Designing a minibinder for coatomer subunit zeta

The target is coatomer subunit zeta: MDFSLLEPTLYTVKGMAILDNDGNRILAKYYDDNIFPTIKEQKAFEKNLFNRTHRANAEIIMLDGITCLYRSNVDLFFYVMGSSHENELLLMSVLQCMYDSISQILRKNVEKRVVLDNLDVVMLALDEICDNGIILEADSGAVVQRVALRTDDIPIGEQTVAQVFQSAKEQLKWSLLK

The starting binder is: PSEYTYEELYQRAREARRRQNELLREVKEVVAELQASGGGDPALVARLDELEKEYKEVSEEKREANREMVAQ

This is the structural model for those sequences.
């Protein structure tokens, strides 16, 4: 039996990152100290990654022997990194889960300001997807549900918080007319 | 550097978010009571004002903790 077939691809993900339109880090998680040993090297990698991807029409590049899949939205760039031998379709499913779960959690307001104001739940979502390079969940619905449980989230539908308070004030106003 | 570690900021943001959700649940309870009762009880008016004030305060605490995590 070929031991290489038995050695797990357990550590599939080498990193996940969100960068802004200037290539500055919003959030990053790196899972391999041999590849990303220091924050200085991480930030150098991120600058190079951004420079290679921010004007590109491709969704994938190879950088320093690392497969990087990415997508952008408004003022953010989302990245998933894996080794060059990883299944790109698997890495793409992680990227899709990352983006879709964040989009659902932020009620489709996927932009820098909203992410910065909600880093706690964005971090929680990333940790539900991947732990120490191991994929835990690739279904965005499951990620969203587990994040909601851990934040004691309540359903308010499509209303904003301001609309919830305004609606309550309007109902109070009508009750006073009785 | 912040007075708080990254992990402390993370937990503060999460605690503030849980409090926001508790406050929203209480708003829903006030609305349900207004629908079930026939009147504008002054206690319900006062409670709604308190909930909105506390929600704004907790929202600021959450925002500050999340923004400090970026400065890491």

All structures and binding effects here are predictions from computer-generated interfaces, and none has been measured.

The first trial is R17S+K28V+Y55K. On the binder's first helix, Arg17 forms a salt bridge with target Asp120, hydrogen bonds to Asn118 and rests against Val121 and Thr151, while Lys28 touches Ile154 and the Pro155 backbone. Tyr55, on the second helix, covers target Val161 and Phe165. What this combination does, basically, is cut predicted binding sharply, so the starting design remains the baseline. No reliable bound arrangement emerges. Removing polar anchors and an aromatic contact together may be too much.

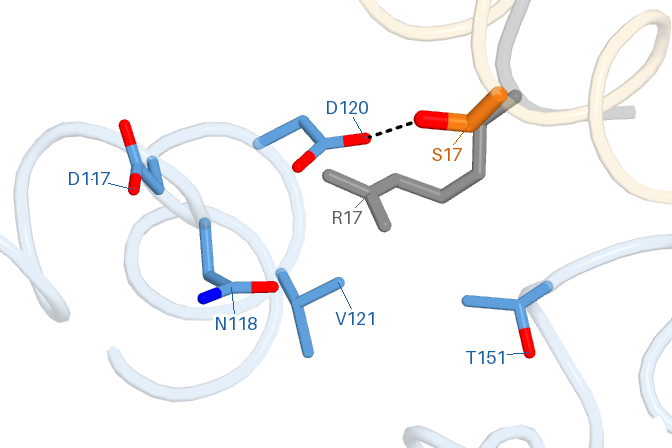
R17S near target Asn118, Asp120, Val121 and Thr151, with the old side chain gray, the new one orange and target residues blue. In every panel, a dashed line is a polar contact in that particular model; the text goes by what most predictions agree on, which may be fewer bonds.

Next is R17K+G40L, pairing the same arginine with a loop glycine that grazes target Leu172, Ser175 and Leu176. The pair weakens predicted binding and is dropped. Again the model cannot place the binder convincingly. Lysine keeps the charge but lacks arginine's broad hydrogen-bonding tip, and leucine may strain the loop, so either could be responsible.

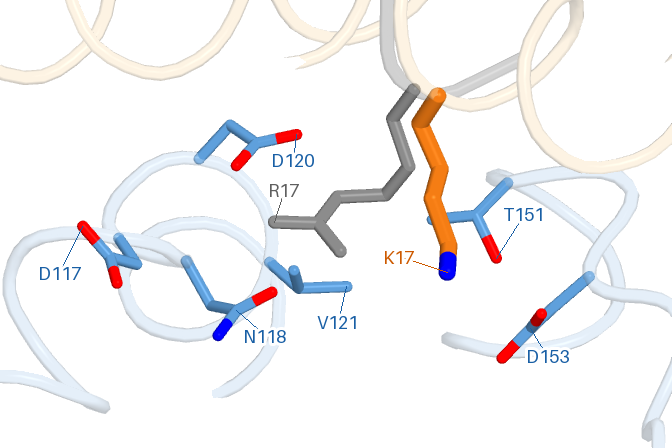
R17K beside target Asn118, Asp120 and Asp153.

Y10F+K56F changes a first-helix tyrosine lying against target Asp120 and Met123, and a second-helix lysine with no lasting target contact. Predicted affinity shows an improvement, making this the new baseline. Phe10 keeps both neighbors and adds target Leu124, while Phe56 makes no consistent contact. Shedding the hydroxyl may suit this greasy patch, though neither substitution is tested alone.

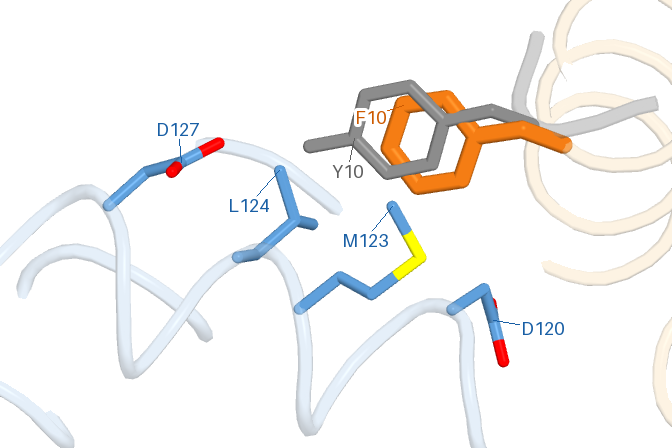
Y10F among target Asp120, Met123 and Leu124.

Y6F alters the binder tyrosine one turn earlier, which rests on target Met123. The variant's predicted affinity rises above the baseline, and it is carried forward. Phe6 still meets Met123, and binder Phe56 now reaches target Phe165. A fully nonpolar ring plausibly suits methionine better, since no hydroxyl has to give up its water.

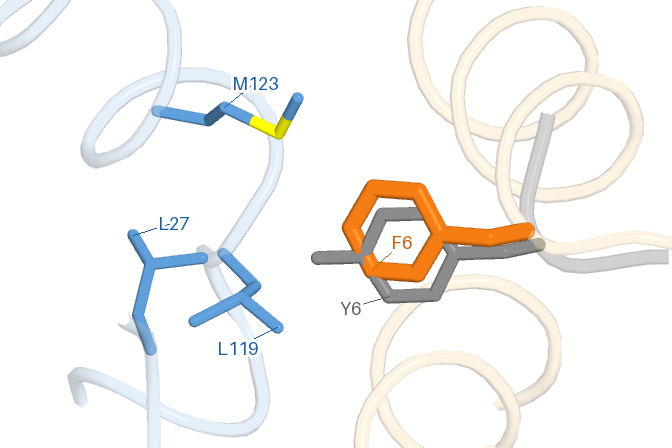
Y6F near target Leu27, Leu119 and Met123.

In F10I+E52V, the binder gives up the ring spanning target Asp120, Met123 and Leu124, and a second-helix glutamate that touches Phe165 and forms a salt bridge with Lys169. Introducing the pair is expected to lower binding greatly, and it is set aside. Ile10 reaches only Met123, and Val52 only Phe165. Isoleucine may be too compact to replace the ring, although the lost salt bridge could also contribute.

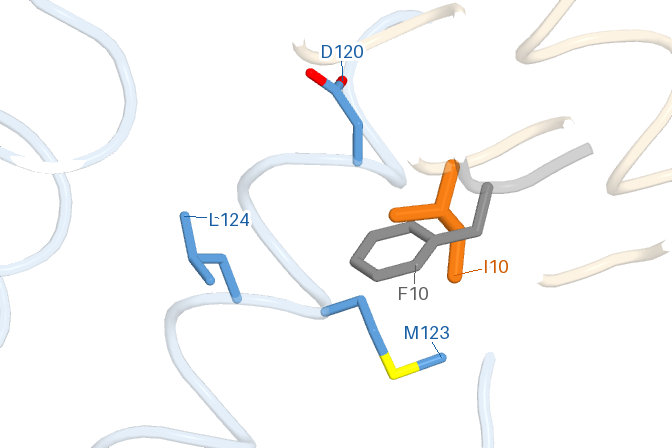
F10I beside target Asp120, Met123 and Leu124.

R67S replaces an arginine near the end of the binder's second helix that leans on target Leu116 and pairs with Asp117. In the model, what it does is reduce binding severely, so Arg67 stays. Ser67 has no stable contact, and binder Arg63 and Asn66 lose some packing too. Serine is probably too short to reach the target and support its neighbors.

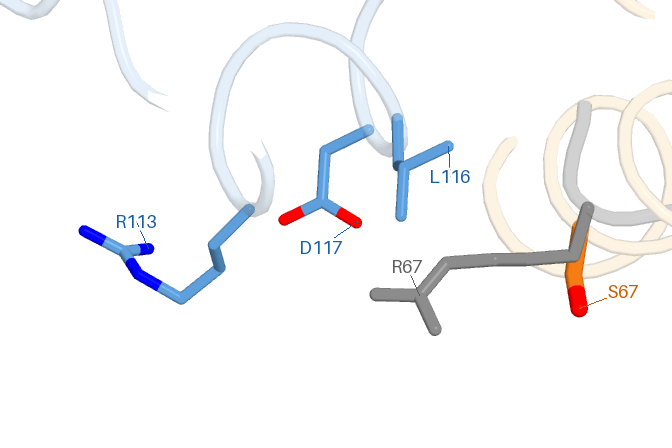
R67S opposite target Arg113, Leu116 and Asp117.

Q11R+L24F+V27T falls entirely on the first helix. Gln11 has no regular partner, Leu24 touches target Ile154 and Val161, and Val27 meets Phe165. The trio weakens computed binding and is not kept. Arg11 finds no partner, and Thr27 still meets Phe165. Phe24 trades Ile154 for Val164, while binder Arg25 and Lys28 lose contacts with the target's Ile154 and Pro155. The larger ring may fit poorly beside that loop.

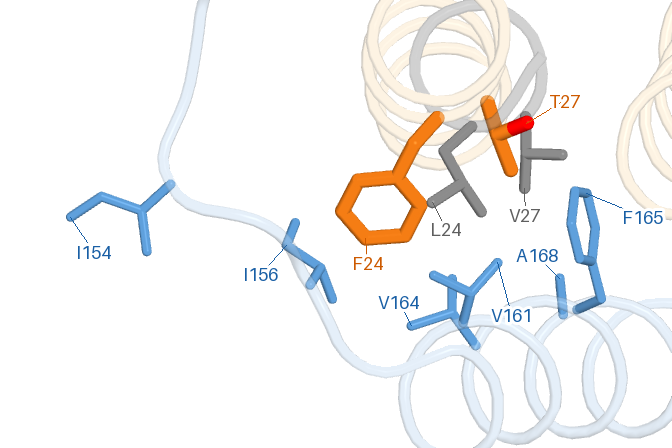
L24F and V27T near target Ile154, Val161, Val164 and Phe165.

Y55I+F56A swaps out adjacent binder rings that both touch target Phe165, with Tyr55 also covering Val161. The affinity prediction is a decline from the baseline, so both rings stay. Ile55 holds only Phe165, and Ala56 loses touch with the target. Smaller side chains likely leave this hydrophobic helix face less well covered.

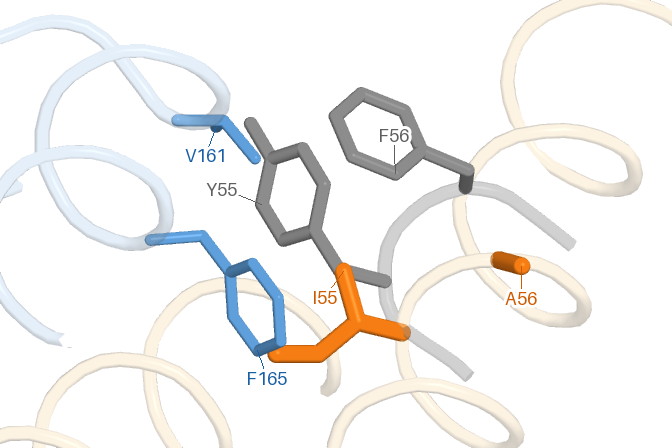
Y55I and F56A facing target Val161 and Phe165.

E52Y+K62Y+R67L changes the second helix. Glu52 and Arg67 form salt bridges with target Lys169 and Asp117 respectively, while Lys62 only brushes Asp117 and Asn118. This variant's modelled affinity sinks far below the baseline, and it is discarded. With no dependable complex to inspect, the cause is uncertain, but leucine cannot offer Asp117 a polar partner.

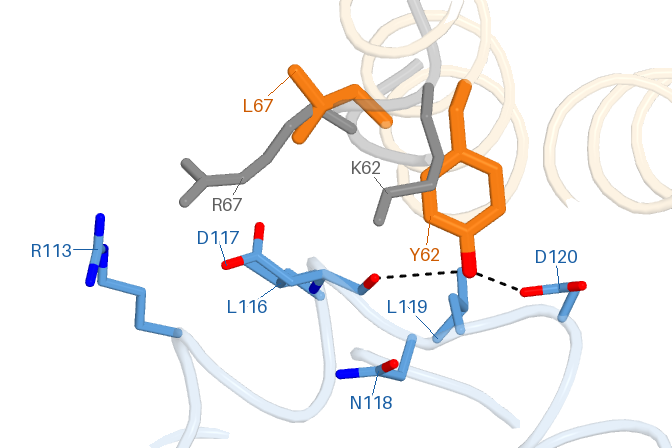
K62Y and R67L near target Leu116, Asp117 and Asn118.

V27T+K28L+V45G involves both binder helices. Val27 touches target Phe165, Lys28 meets Ile154 and hydrogen bonds to the Pro155 backbone, and Val45 rests on Leu172. Introducing these substitutions is predicted to raise binding, and all join the baseline. Thr27 retains Phe165, Leu28 skims Ile154, Ile156 and Val164, and Gly45 hardly reaches Leu172. Leucine may suit those nonpolar surroundings, but the thinner contacts do not explain the gain.

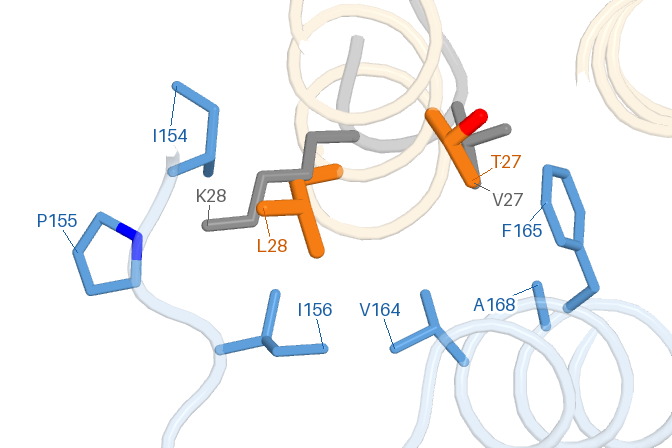
K28L and V27T near target Ile154, Ile156, Val164 and Phe165.

R14M+E52I takes away binder Arg14, which touches target Leu124 and sits near the similarly charged Arg150, and Glu52, the partner of Phe165 and Lys169. Basically, this leaves predicted binding about where it was, and the baseline stands. Met14 contacts Asp120, Leu124 and Thr151, while Ile52 lies against Phe165 and Lys169. Added packing and relief of repulsion may offset the missing salt bridge, which appears dispensable here.

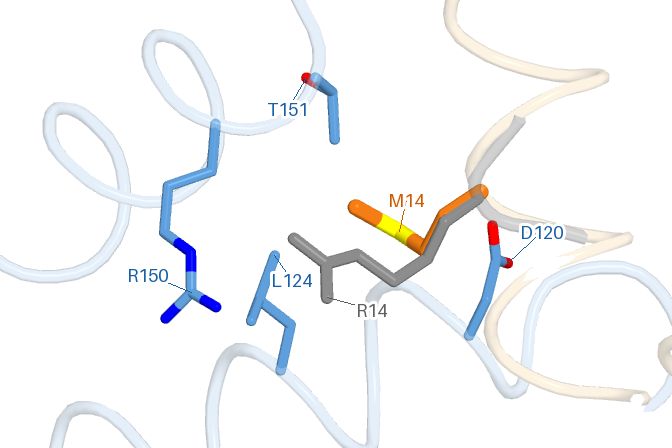
R14M among target Asp120, Leu124, Arg150 and Thr151.

R17D+G40Y revisits the binder arginine paired with target Asp120 and the loop glycine near Leu172, Ser175 and Leu176. The pair greatly weakens predicted binding and goes no further. Tyr40 settles against that target helix, but Asp17 loses the arginine's contacts and sits near the negative Asp153. Binder Arg14 takes up Asp120, while Arg18 lets go of target Arg150 and Thr151. Reversing a charge in this acidic region likely costs more than the tyrosine adds.

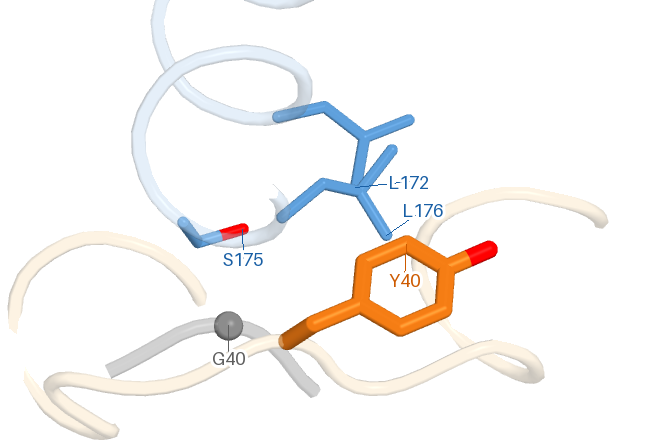
G40Y beside target Leu172, Ser175 and Leu176.

In V31I+R63K+R67Y, binder Val31 starts against target Ala168 and Arg63 against Asp117. Arg67 engages Leu116, Asp117 and the Arg113 backbone. Computed affinity shows little departure from the baseline, which is retained. Ile31 and Lys63 keep the same neighbors, while Tyr67 lies against Leu116 and hydrogen bonds to Asp117. Given the serine result, position 67 seems to need reach and a polar tip more than a charge.

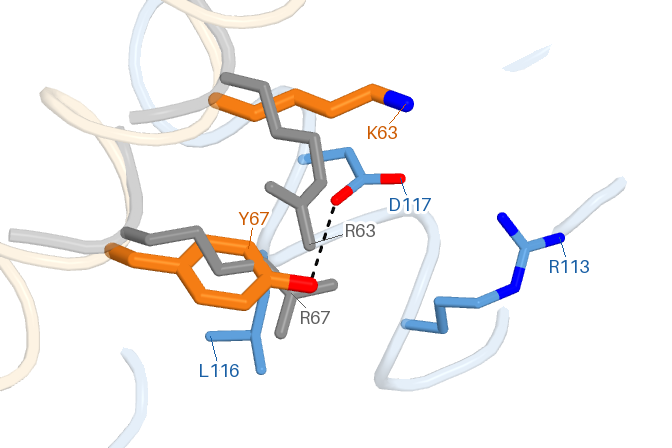
R67Y and R63K near target Arg113, Leu116 and Asp117.

P1S+K62M+R63K alters the binder's terminal proline, which has no settled contact, along with Lys62, at the fringe of target Asp117 and Asn118, and Arg63, against Asp117. The variant's predicted affinity falls below the baseline, so it is passed over. Ser1 and Met62 gain nothing, while Lys63 adds a salt bridge to target Glu158. Binder Arg14, Arg18 and Asn66 lose contacts, but the local changes offer no clear explanation.

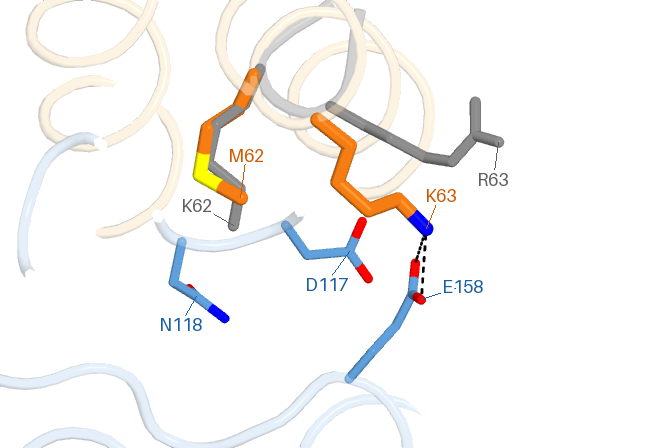
R63K and K62M near target Asp117, Asn118 and Glu158.

G40D+N66I combines the loop glycine near target Leu172 with a second-helix asparagine. Asn66 nestles against target residues 117 to 120, hydrogen bonding to their backbone and to Asp120. Introducing the pair is expected to lower binding drastically, and it is rejected. Asp40 has no sustained contact, and Ile66 touches only Leu119. Isoleucine's side chain cannot hydrogen bond, so losing that network is the likelier cause.

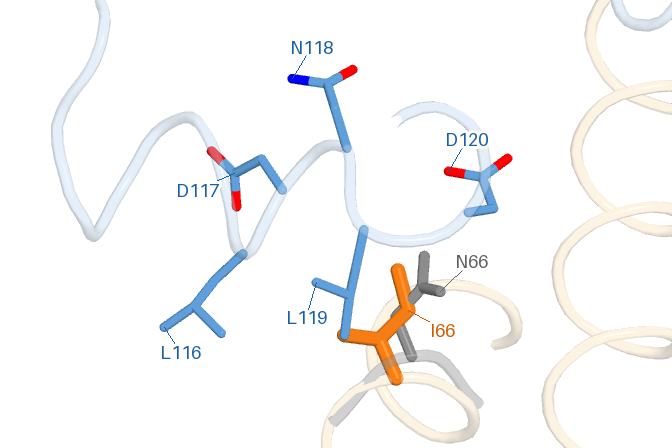
N66I against target Asp117, Asn118, Leu119 and Asp120.

G45D+F56I+V70L runs along the second helix, where Gly45 grazes target Leu172, Phe56 meets Phe165, and Val70 touches Leu116 and Leu119. What these do, in the prediction, is reduce binding, leaving the baseline unchanged. Asp45 contacts Leu172, Ile56 falls away from Phe165, and Leu70 exchanges Leu119 for target Ile26. Placing a charge against leucine and removing the ring could both hurt.

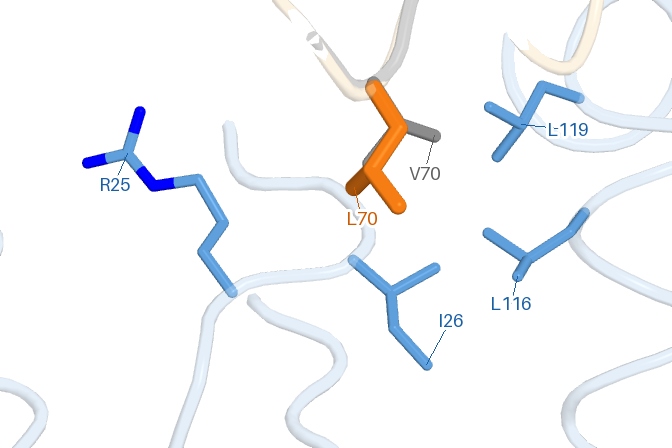
V70L near target Ile26, Leu116 and Leu119.

The best design carries Y6F+Y10F+V27T+K28L+V45G+K56F. Its interface is modelled with confidence, and its predicted binding is far better than the starting design's.

Its sequence is: PSEYTFEELFQRAREARRRQNELLRETLEVVAELQASGGGDPALGARLDELEKEYFEVSEEKREANREMVAQ

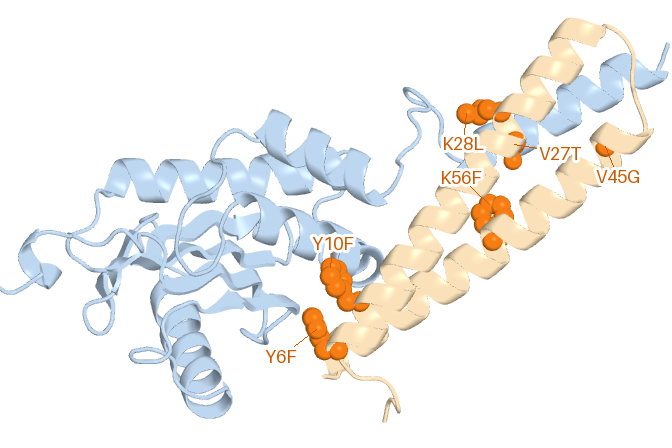
The final complex, with the target pale blue, the binder pale orange and side chains that differ from the start as orange spheres.

The predictions favor a binder with a polar anchor flanked by hydrophobic contacts. Around target Asp117 to Asp120, that means arginine at binder position 17, asparagine at 66 and a long side chain with a polar tip at 67. Binder Arg18 and Asn21 add hydrogen bonds to the target backbone at Arg150 and Thr151. On one side, phenylalanines at 6 and 10 suit the Met123 and Leu124 patch. On the other, rings at 55 and 56 cover target Phe165, with leucine at 24 beside Ile154. Positions 14 and 52 can accept nonpolar residues, at least together.

The predictions argue against shortening the side chain at 67 and, with less certainty because these substitutions came in groups, against an acid at 17, a hydrophobe at 66, extra bulk at 24, or smaller replacements for the rings at 10, 55 and 56.